The target is a bacterial anti-sigma factor antagonist. The site considered here is a mostly helical surface bordered by loops, and the binder is a nanobody of 122 residues.

Target sequence: MIRIEHRTLGDVHILDIEGRITIGEGTLHFREAVHRVIQQGGRNVLLNLAGVTHMDSSGIGELVSAYTAVGNRGGRLKLLHVPPRVREVLTITKLATVFEAFDDEAAAVESFR

Starting nanobody: QVQLQESGGGLVQAGGSLRLSCAVSGSFFETIVMDWYRQAPGKQRELVASLLLGIDANYADSVKGRFTITRDNAKNTVYLQMNSLKPEDTAVYYCHAIGRSRVNPKKIAQYWGQGTQVTVSS

Predicted starting complex, target first:
Amino acid sequence: MIRIEHRTLGDVHILDIEGRITIGEGTLHFREAVHRVIQQGGRNVLLNLAGVTHMDSSGIGELVSAYTAVGNRGGRLKLLHVPPRVREVLTITKLATVFEAFDDEAAAVESFR
Amino acid sequence: QVQLQESGGGLVQAGGSLRLSCAVSGSFFETIVMDWYRQAPGKQRELVASLLLGIDANYADSVKGRFTITRDNAKNTVYLQMNSLKPEDTAVYYCHAIGRSRVNPKKIAQYWGQGTQVTVSS
């Protein structure tokens, strides 16, 4: 089960994600949420992962797809509050150095300036 | 340039089996995730199977227990073994890869194959 809340601070679009980013409903809902931000013209995207409990191979794929989709529109996608389990997967896949990650929301939002 | 080439599609009777292959070209491309998607006429493309680093596989509920994704590292090829096929499995199947350049490891890219038709008759 996944829940995603969308909010904005300035021109930064924040997705607060809770639950599982896994094959099926999890990755489908995640993809839809990112596409919705892009369709609204959002260019600065911050994924709040504090509530993410699990991410499987499809979740990693969708995270990378979101990163590239936002980048292809001249935007930037950054991570906030990466949980230890998700950080482990990003480390194993050698993706930890690709994403800019923050532990403080204010700092993350300011980094888009 | 990285290219993905699917093969193994075709016409099969319900209850039968097919094995799809996807060969990945490009010596400078290291794959992280290999996927199979499918798209039936008039429907959205859906993820069917996903394989992380050639060892961790995940499946959509609709195919779990019937489909198996595997990789042959020596051939740089991923397979989708499809057993107990149903007419509902009729679709174009697409190979998808996410990976990085060996020359610039921070550069992430993804590629799609052209698709291979699978038709399951009753």

All structures here are computed, so read every effect on binding as a prediction, not a measurement. Numbering runs sequentially along each chain, without an antibody scheme, and residues belong to the nanobody unless assigned to the target. Each mutant is made from, and compared with, the template: the best design so far.

## Mutant 1

In CDR3, Arg100 lies against target Lys94 and hydrogen-bonds to the target backbone at Thr93 and Lys94. What happens when Arg100Phe replaces it with an aromatic ring?

Result: The substitution is predicted to be advantageous and enters the template. Phe100 gives up the hydrogen bonds but touches target Leu95 and Val98 as well as Lys94. Elsewhere, Ile108 gains target Tyr67, while Leu52 and Gln110 lose contacts. Covering the nonpolar patch probably outweighs these losses.

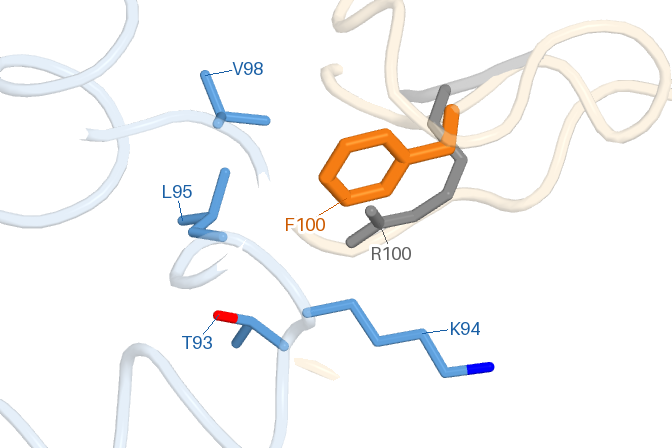
Arg100Phe beside target Thr93, Lys94, Leu95 and Val98, with the old side chain gray, the new one orange and target residues blue. These views use one predicted model apiece and draw its polar contacts as dashes; the text counts only contacts that most of the models share.

## Mutant 2

Val33 in CDR1 only grazes target Ser57 and Ile60, and Gln110 in CDR3 now just brushes target Val64, Ser65 and Thr68. How does Val33Ile + Gln110Gly fare?

Result: This mutant is expected to be a weaker binder and is set aside. Ile33 reaches target Ile60, but Gly110 makes no lasting contact and Leu53 loses target Ile92. Removing the side chain at 110 likely leaves the target helix uncovered.

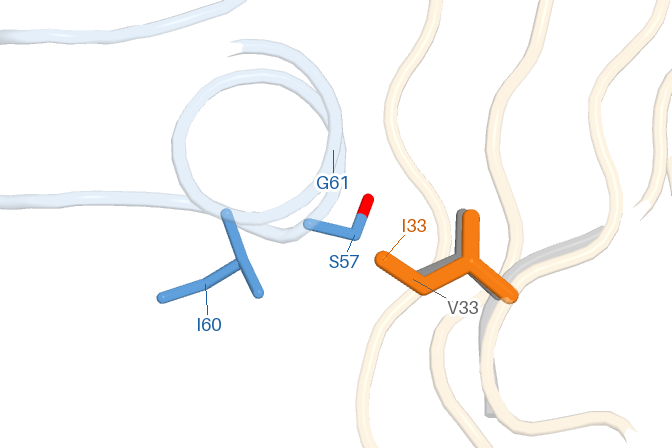
Val33Ile beside target Ser57, Ile60 and Gly61.

## Mutant 3

Val33Ile + Gln110Phe alters the same two loosely engaged residues. What does a ring at 110 do?

Result: The pair is predicted to be advantageous, and both are kept. Ile33 again meets target Ile60, and Phe110 lies across target Val64, Ser65 and Thr68. Ile32 gains target Thr93, though Ile98 loses target Val64 and Ile108 loses target Tyr67. Only position 110 separates this mutant from the previous one, suggesting that the helix suits a broad nonpolar side chain.

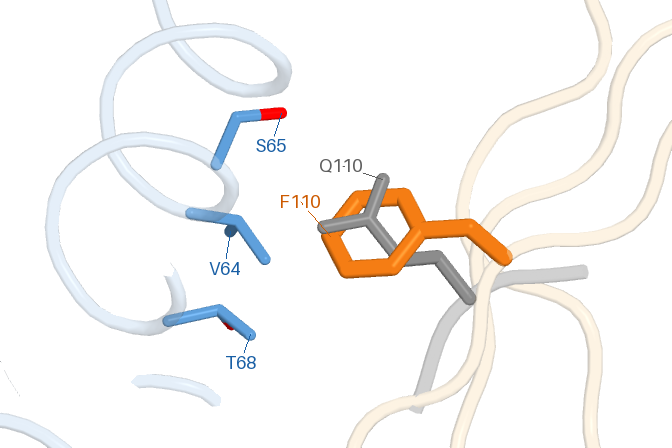
Gln110Phe beside target Val64, Ser65 and Thr68.

## Mutant 4

Arg102 in CDR3 has no stable contact with the target. Does Arg102Ala matter?

Result: It is predicted to be tolerated, with little change, and the template stays. Ala102 is also out of contact, so this side chain probably contributes little. Ile108 loses target Val98 at no apparent cost.

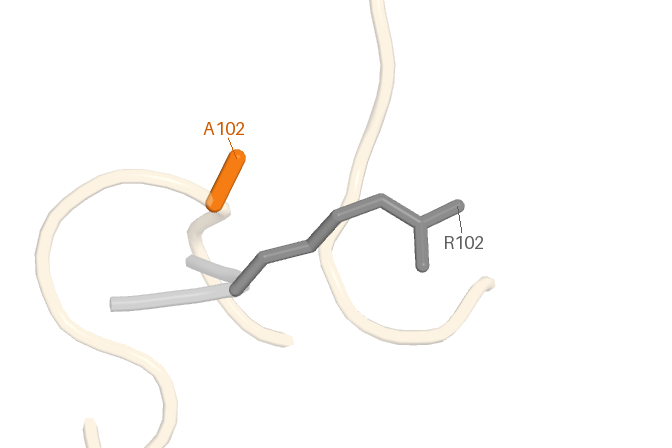
Arg102Ala, with no target residue near enough to draw.

## Mutant 5

In CDR2, Leu52 rests on target Ser57, which the nanobody's Asp56 only skims. Ile55 and, in CDR3, Pro105 have no regular partner. What follows from Leu52Val + Ile55Val + Asp56Asn + Pro105Asp?

Result: A much weaker binder is expected, and the set is dropped. Yet Val52 still touches target Ser57, Val55 gains target Val89 and Ile92, and Asn58 adds a hydrogen bond to the target backbone. The contacts do not explain the decline.

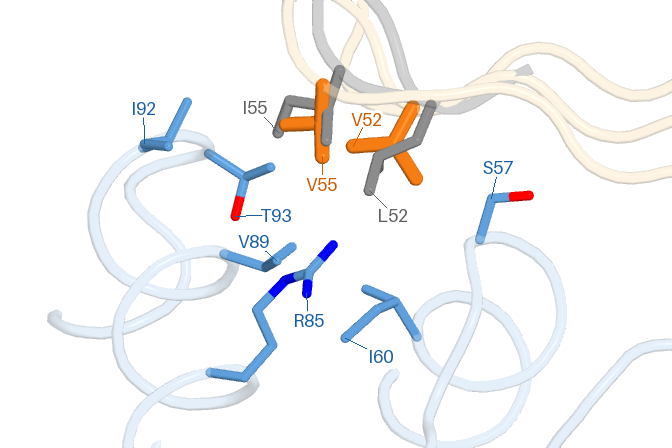
Leu52Val + Ile55Val near target Ser57, Val89, Ile92 and Thr93.

## Mutant 6

Phe100 covers target Lys94, Leu95 and Val98, and Phe110 covers target Val64, Ser65 and Thr68, while their neighbors Ser101 and Ala109 are unengaged. How does CDR3 respond to Phe100Pro + Ser101Asp + Ala109Gly + Phe110Gly?

Result: The combination is predicted to be severely damaging and is discarded. None of the new residues holds on to the target. Losing both rings is the likely cause, although proline and the glycines may also reshape the loop.

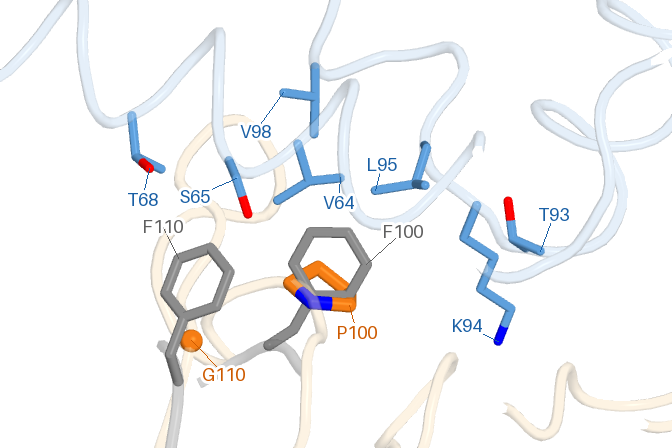
Phe100Pro + Phe110Gly near target Val64, Thr68, Lys94, Leu95 and Val98.

## Mutant 7

Glu30 in CDR1 forms a salt bridge with target Lys94, and Ile98 in CDR3 sits against target Gly61. What is the effect of Glu30Ile + Ile98Val?

Result: This mutant is expected to be a far weaker binder, so the template stands. The salt bridge disappears, Val98 merely grazes target Val64, and Phe100 slips off the target's Leu95 and Val98. Lost charge pairing, looser packing or both may be responsible.

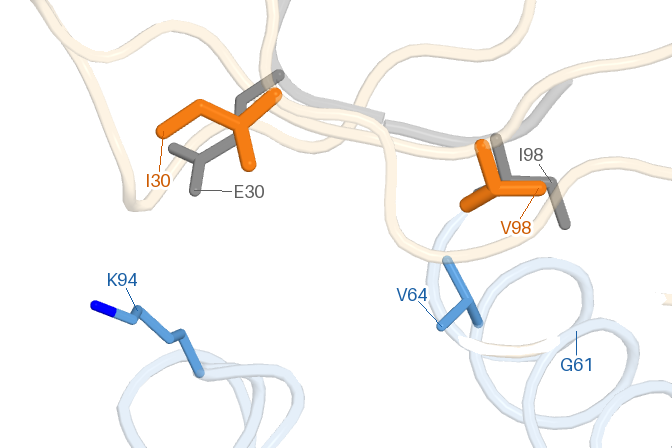
Glu30Ile + Ile98Val with target Gly61, Val64 and Lys94.

## Mutant 8

Phe110Tyr adds a hydroxyl to the ring lying on target Val64, Ser65 and Thr68. Does it help or hurt?

Result: The substitution is predicted to be damaging, and Phe110 stays. Tyr110 hydrogen-bonds to target Thr68 and the backbone of target Val64, but no longer rests on target Ser65. The new bonds may not repay the cost of stripping water from the hydroxyl.

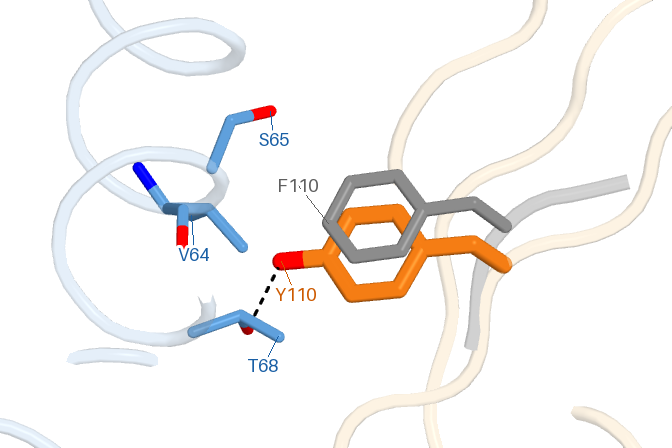
Phe110Tyr beside target Val64, Ser65 and Thr68.

## Mutant 9

Ile33 in CDR1 leans on target Ile60. How does the larger side chain of Ile33Phe do there?

Result: A much weaker binder is expected, so Ile33 remains. Phe33 touches target Ser57 as well as Ile60, but added contact need not mean a better fit. The rigid ring may be too bulky for this space.

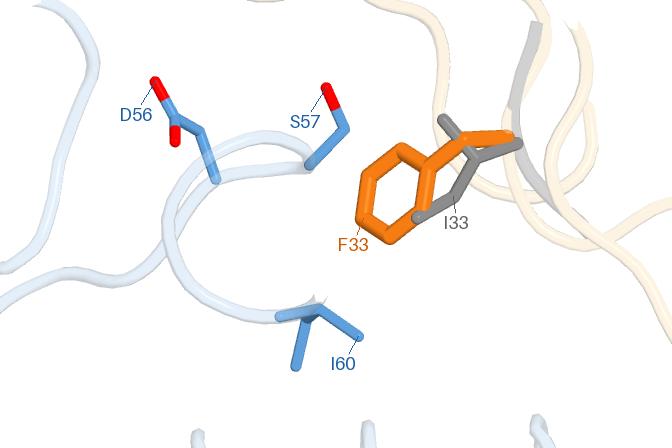
Ile33Phe near target Asp56, Ser57 and Ile60, with the old binder laid onto the new pose.

## Mutant 10

Leu52 in CDR2 contacts target Ser57. What does Leu52Trp bring?

Result: It is predicted to be highly damaging and is not kept. No reliable binding arrangement emerges, so new contacts cannot be read. One possibility is that the large indole crowds the interface.

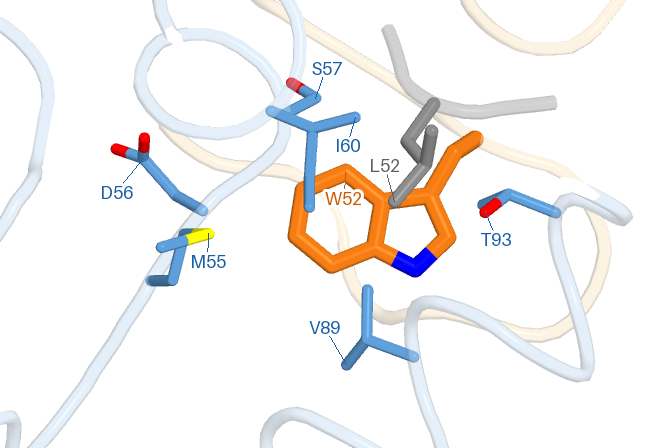
Leu52Trp with target Ser57, Ile60, Val89 and Thr93.

## Mutant 11

Asn58 in CDR2 touches target Asp56 and hydrogen-bonds to target Ser57. Asn58Gln lengthens its side chain by one carbon. What difference does that make?

Result: The mutant is expected to be a far weaker binder, and Asn58 is retained. Gln58 touches target Ile23 and Asp56 but loses the hydrogen bond, and Leu47 parts from target Ser58. The nanobody's Asp56 does gain a bond to the backbone of target Ser57, but the reach of the amide seems to matter more.

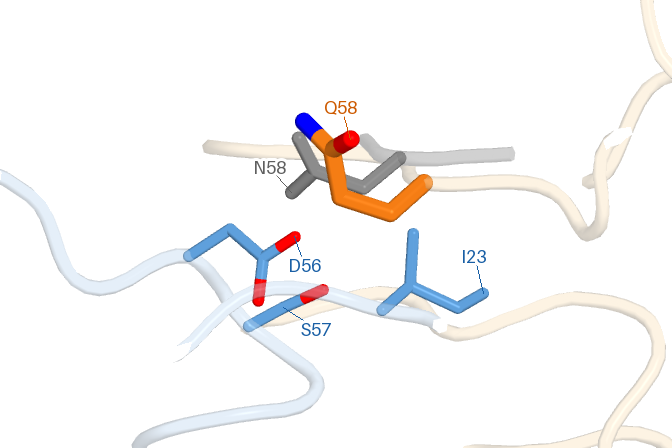
Asn58Gln beside target Ile23, Asp56 and Ser57.

## Mutant 12

Leu52 and Asn58 both engage target Ser57, while Tyr59 skims target Ile23 and Lys106 skims target Thr97 and Val98. Where does Leu52Phe + Asn58Tyr + Tyr59Phe + Lys106Gly lead?

Result: The set is predicted to be severely damaging and is dropped. The nanobody docks differently, with Phe52 on target His54, Arg85 and Val89, and Tyr58 on target Arg20 and His54. Gly106 bonds backbone to backbone with target Thr93. The larger CDR2 side chains may no longer fit around target Ser57.

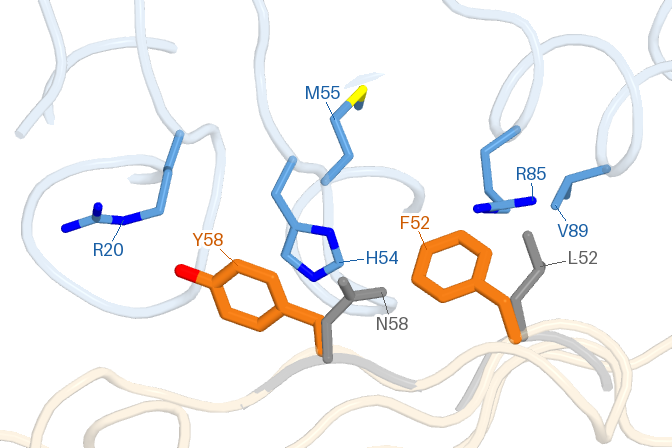
Leu52Phe + Asn58Tyr near target Arg20, His54, Arg85 and Val89, with the old binder laid onto the new pose.

## Mutant 13

Glu30 pairs with target Lys94, whereas Thr31, Gly54 and Arg102, one in each CDR, make no lasting contact. What do you expect of Glu30Asp + Thr31Ile + Gly54Asp + Arg102Ala?

Result: This mutant is expected to be a stronger binder and becomes the template. Asp30 keeps the salt bridge, the other three remain unengaged, and Ile108 loses target Val98. These contacts do not account for the gain. Arg102Ala alone changes little, which hints at a role for the other substitutions.

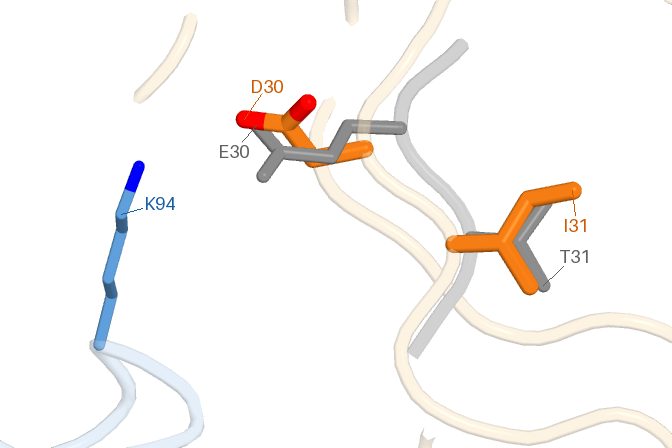
Glu30Asp + Thr31Ile with target Lys94.

## Mutant 14

Ile108 in CDR3 rests on target Val64, while Phe28, Gly99 and Val103 lack a stable partner. How does Phe28Leu + Gly99Ala + Val103Arg + Ile108Val compare?

Result: The substitutions are predicted to be tolerated, with no clear gain, so the template is unchanged. Val108 still reaches target Val64 and the others stay out of contact, which probably explains the even outcome.

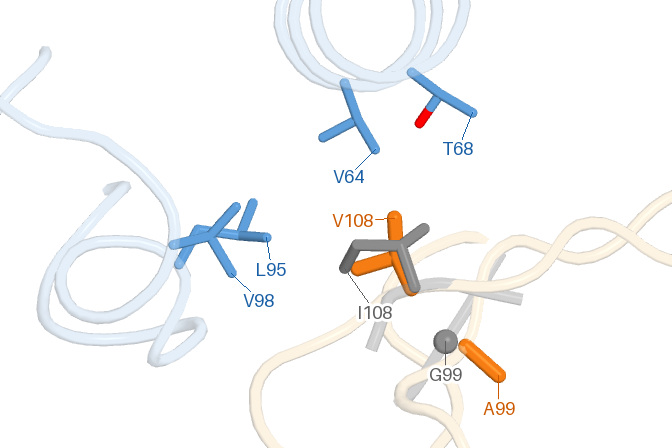
Gly99Ala + Ile108Val near target Val64, Thr68, Leu95 and Val98.

## Mutant 15

Asp30 pairs with target Lys94, Leu51 grazes target Ser57, Leu52 touches target Ser57 and Thr93, and Ile108 meets target Val64. What comes of Asp30Asn + Leu51Glu + Leu52Gln + Ile108Val?

Result: A far weaker binder is expected, and nothing is carried forward. The nanobody cannot be placed with confidence. Neutralizing Asp30 and making two CDR2 leucines polar are plausible causes, but their effects cannot be separated.

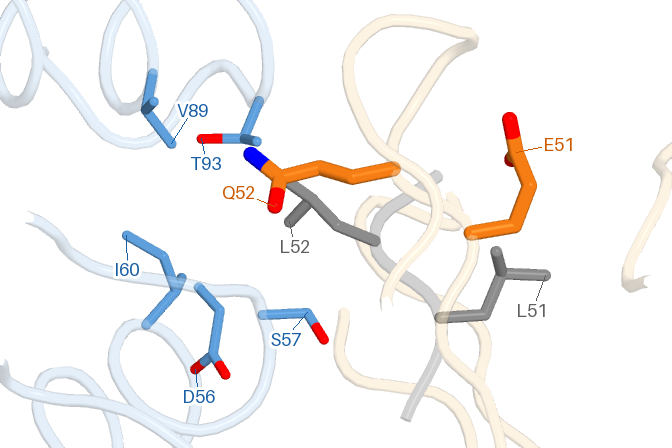
Leu51Glu + Leu52Gln with target Asp56, Ser57, Ile60 and Thr93.

## Mutant 16

Phe100 still covers target Lys94, Leu95 and Val98. What does Phe100Pro do on its own?

Result: It is predicted to be damaging, so Phe100 stays. Pro100 makes no stable contact, and the salt bridge between Asp30 and target Lys94 also goes. The ring may both cover the patch and help position that lysine.

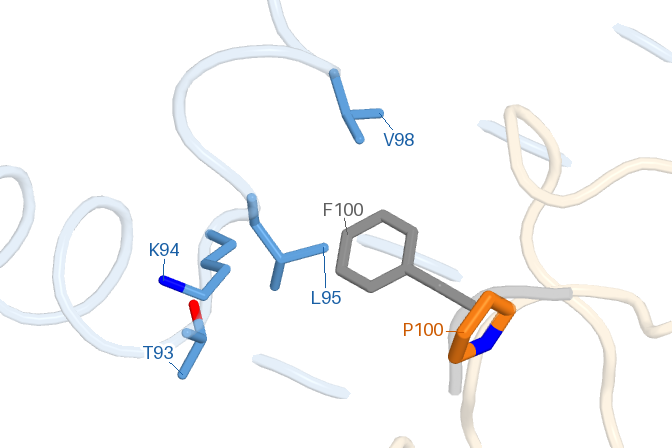
Phe100Pro beside target Thr93, Lys94, Leu95 and Val98.

## Mutant 17

Phe29Ser + Phe100Arg + Val103Arg + Phe110Gln changes two unengaged residues and restores the starting side chains at 100 and 110, where rings cover the patches around target Leu95 and Val64. How does that trade work out?

Result: The mutant is expected to be a weaker binder and is set aside. Arg100 regains its bonds to the target backbone and Gln110 bonds to target Ser65, but the nonpolar cover and the Asp30 salt bridge are lost. The hydrogen bonds apparently do not compensate.

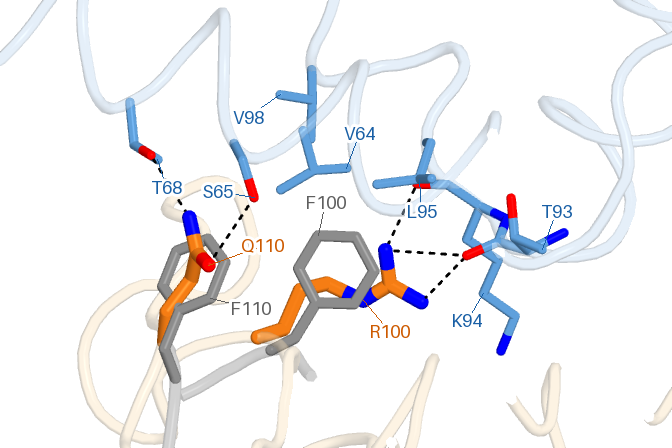
Phe100Arg + Phe110Gln near target Val64, Ser65, Thr93, Lys94 and Leu95.

## Mutant 18

Ile32 touches target Thr93 and Leu95, Ile33 meets target Ile60, Tyr59 brushes target Ile23, and Phe100 covers target Lys94, Leu95 and Val98. What happens with Ile32Asn + Ile33His + Tyr59Val + Phe100Glu?

Result: The set is predicted to be highly damaging and is discarded. It yields no dependable pose, probably because three nonpolar contact residues turn polar at once.

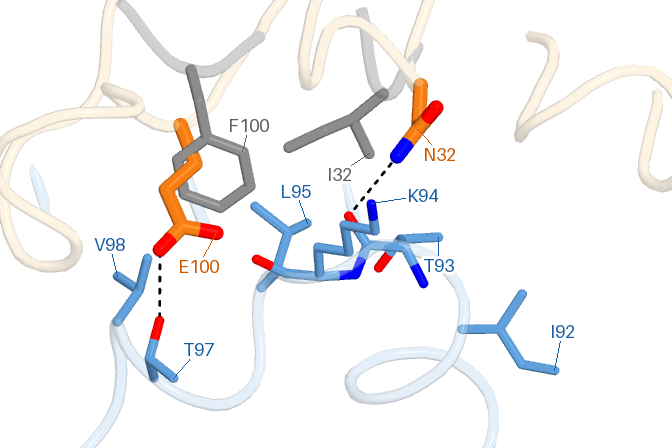
Ile32Asn + Phe100Glu with target Thr93, Lys94, Leu95 and Val98.

## What the target wants

The best design is mutant 13, which carries Glu30Asp + Thr31Ile + Val33Ile + Gly54Asp + Arg100Phe + Arg102Ala + Gln110Phe. It is expected to be a much stronger binder than the starting nanobody, and its interface is modeled with confidence.

Final nanobody: QVQLQESGGGLVQAGGSLRLSCAVSGSFFDIIIMDWYRQAPGKQRELVASLLLDIDANYADSVKGRFTITRDNAKNTVYLQMNSLKPEDTAVYYCHAIGFSAVNPKKIAFYWGQGTQVTVSS

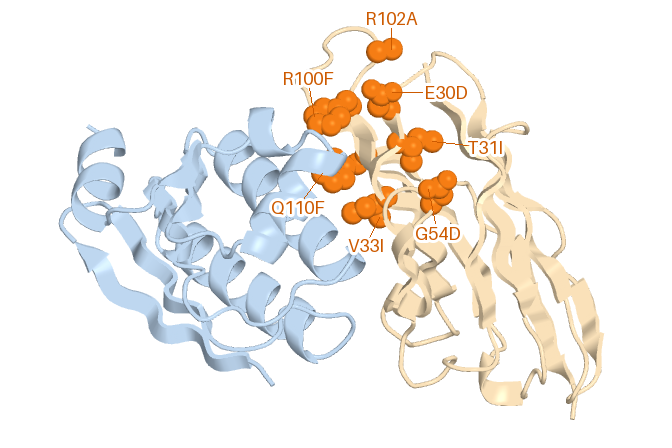
The final complex, with the target pale blue, the binder pale orange and side chains that differ from the start as orange spheres.

The predictions favor two phenylalanines in CDR3: Phe100 over target Lys94, Leu95 and Val98, and Phe110 over target Val64, Ser65 and Thr68. Around them, they favor moderate aliphatic side chains, with Ile32, Leu52 and Leu53 near target Thr93, Ile33 on target Ile60, Ile98 on target Gly61, and isoleucine or valine at 108 on target Val64. The favored polar contacts are an acidic residue at 30 for target Lys94 and asparagine at 58, which joins Ser50 in hydrogen-bonding to target Ser57.

The predictions argue against bulky rings at 33 and 52, a longer side chain at 58, and exchanging either CDR3 phenylalanine for a small or more polar residue, even one that adds hydrogen bonds.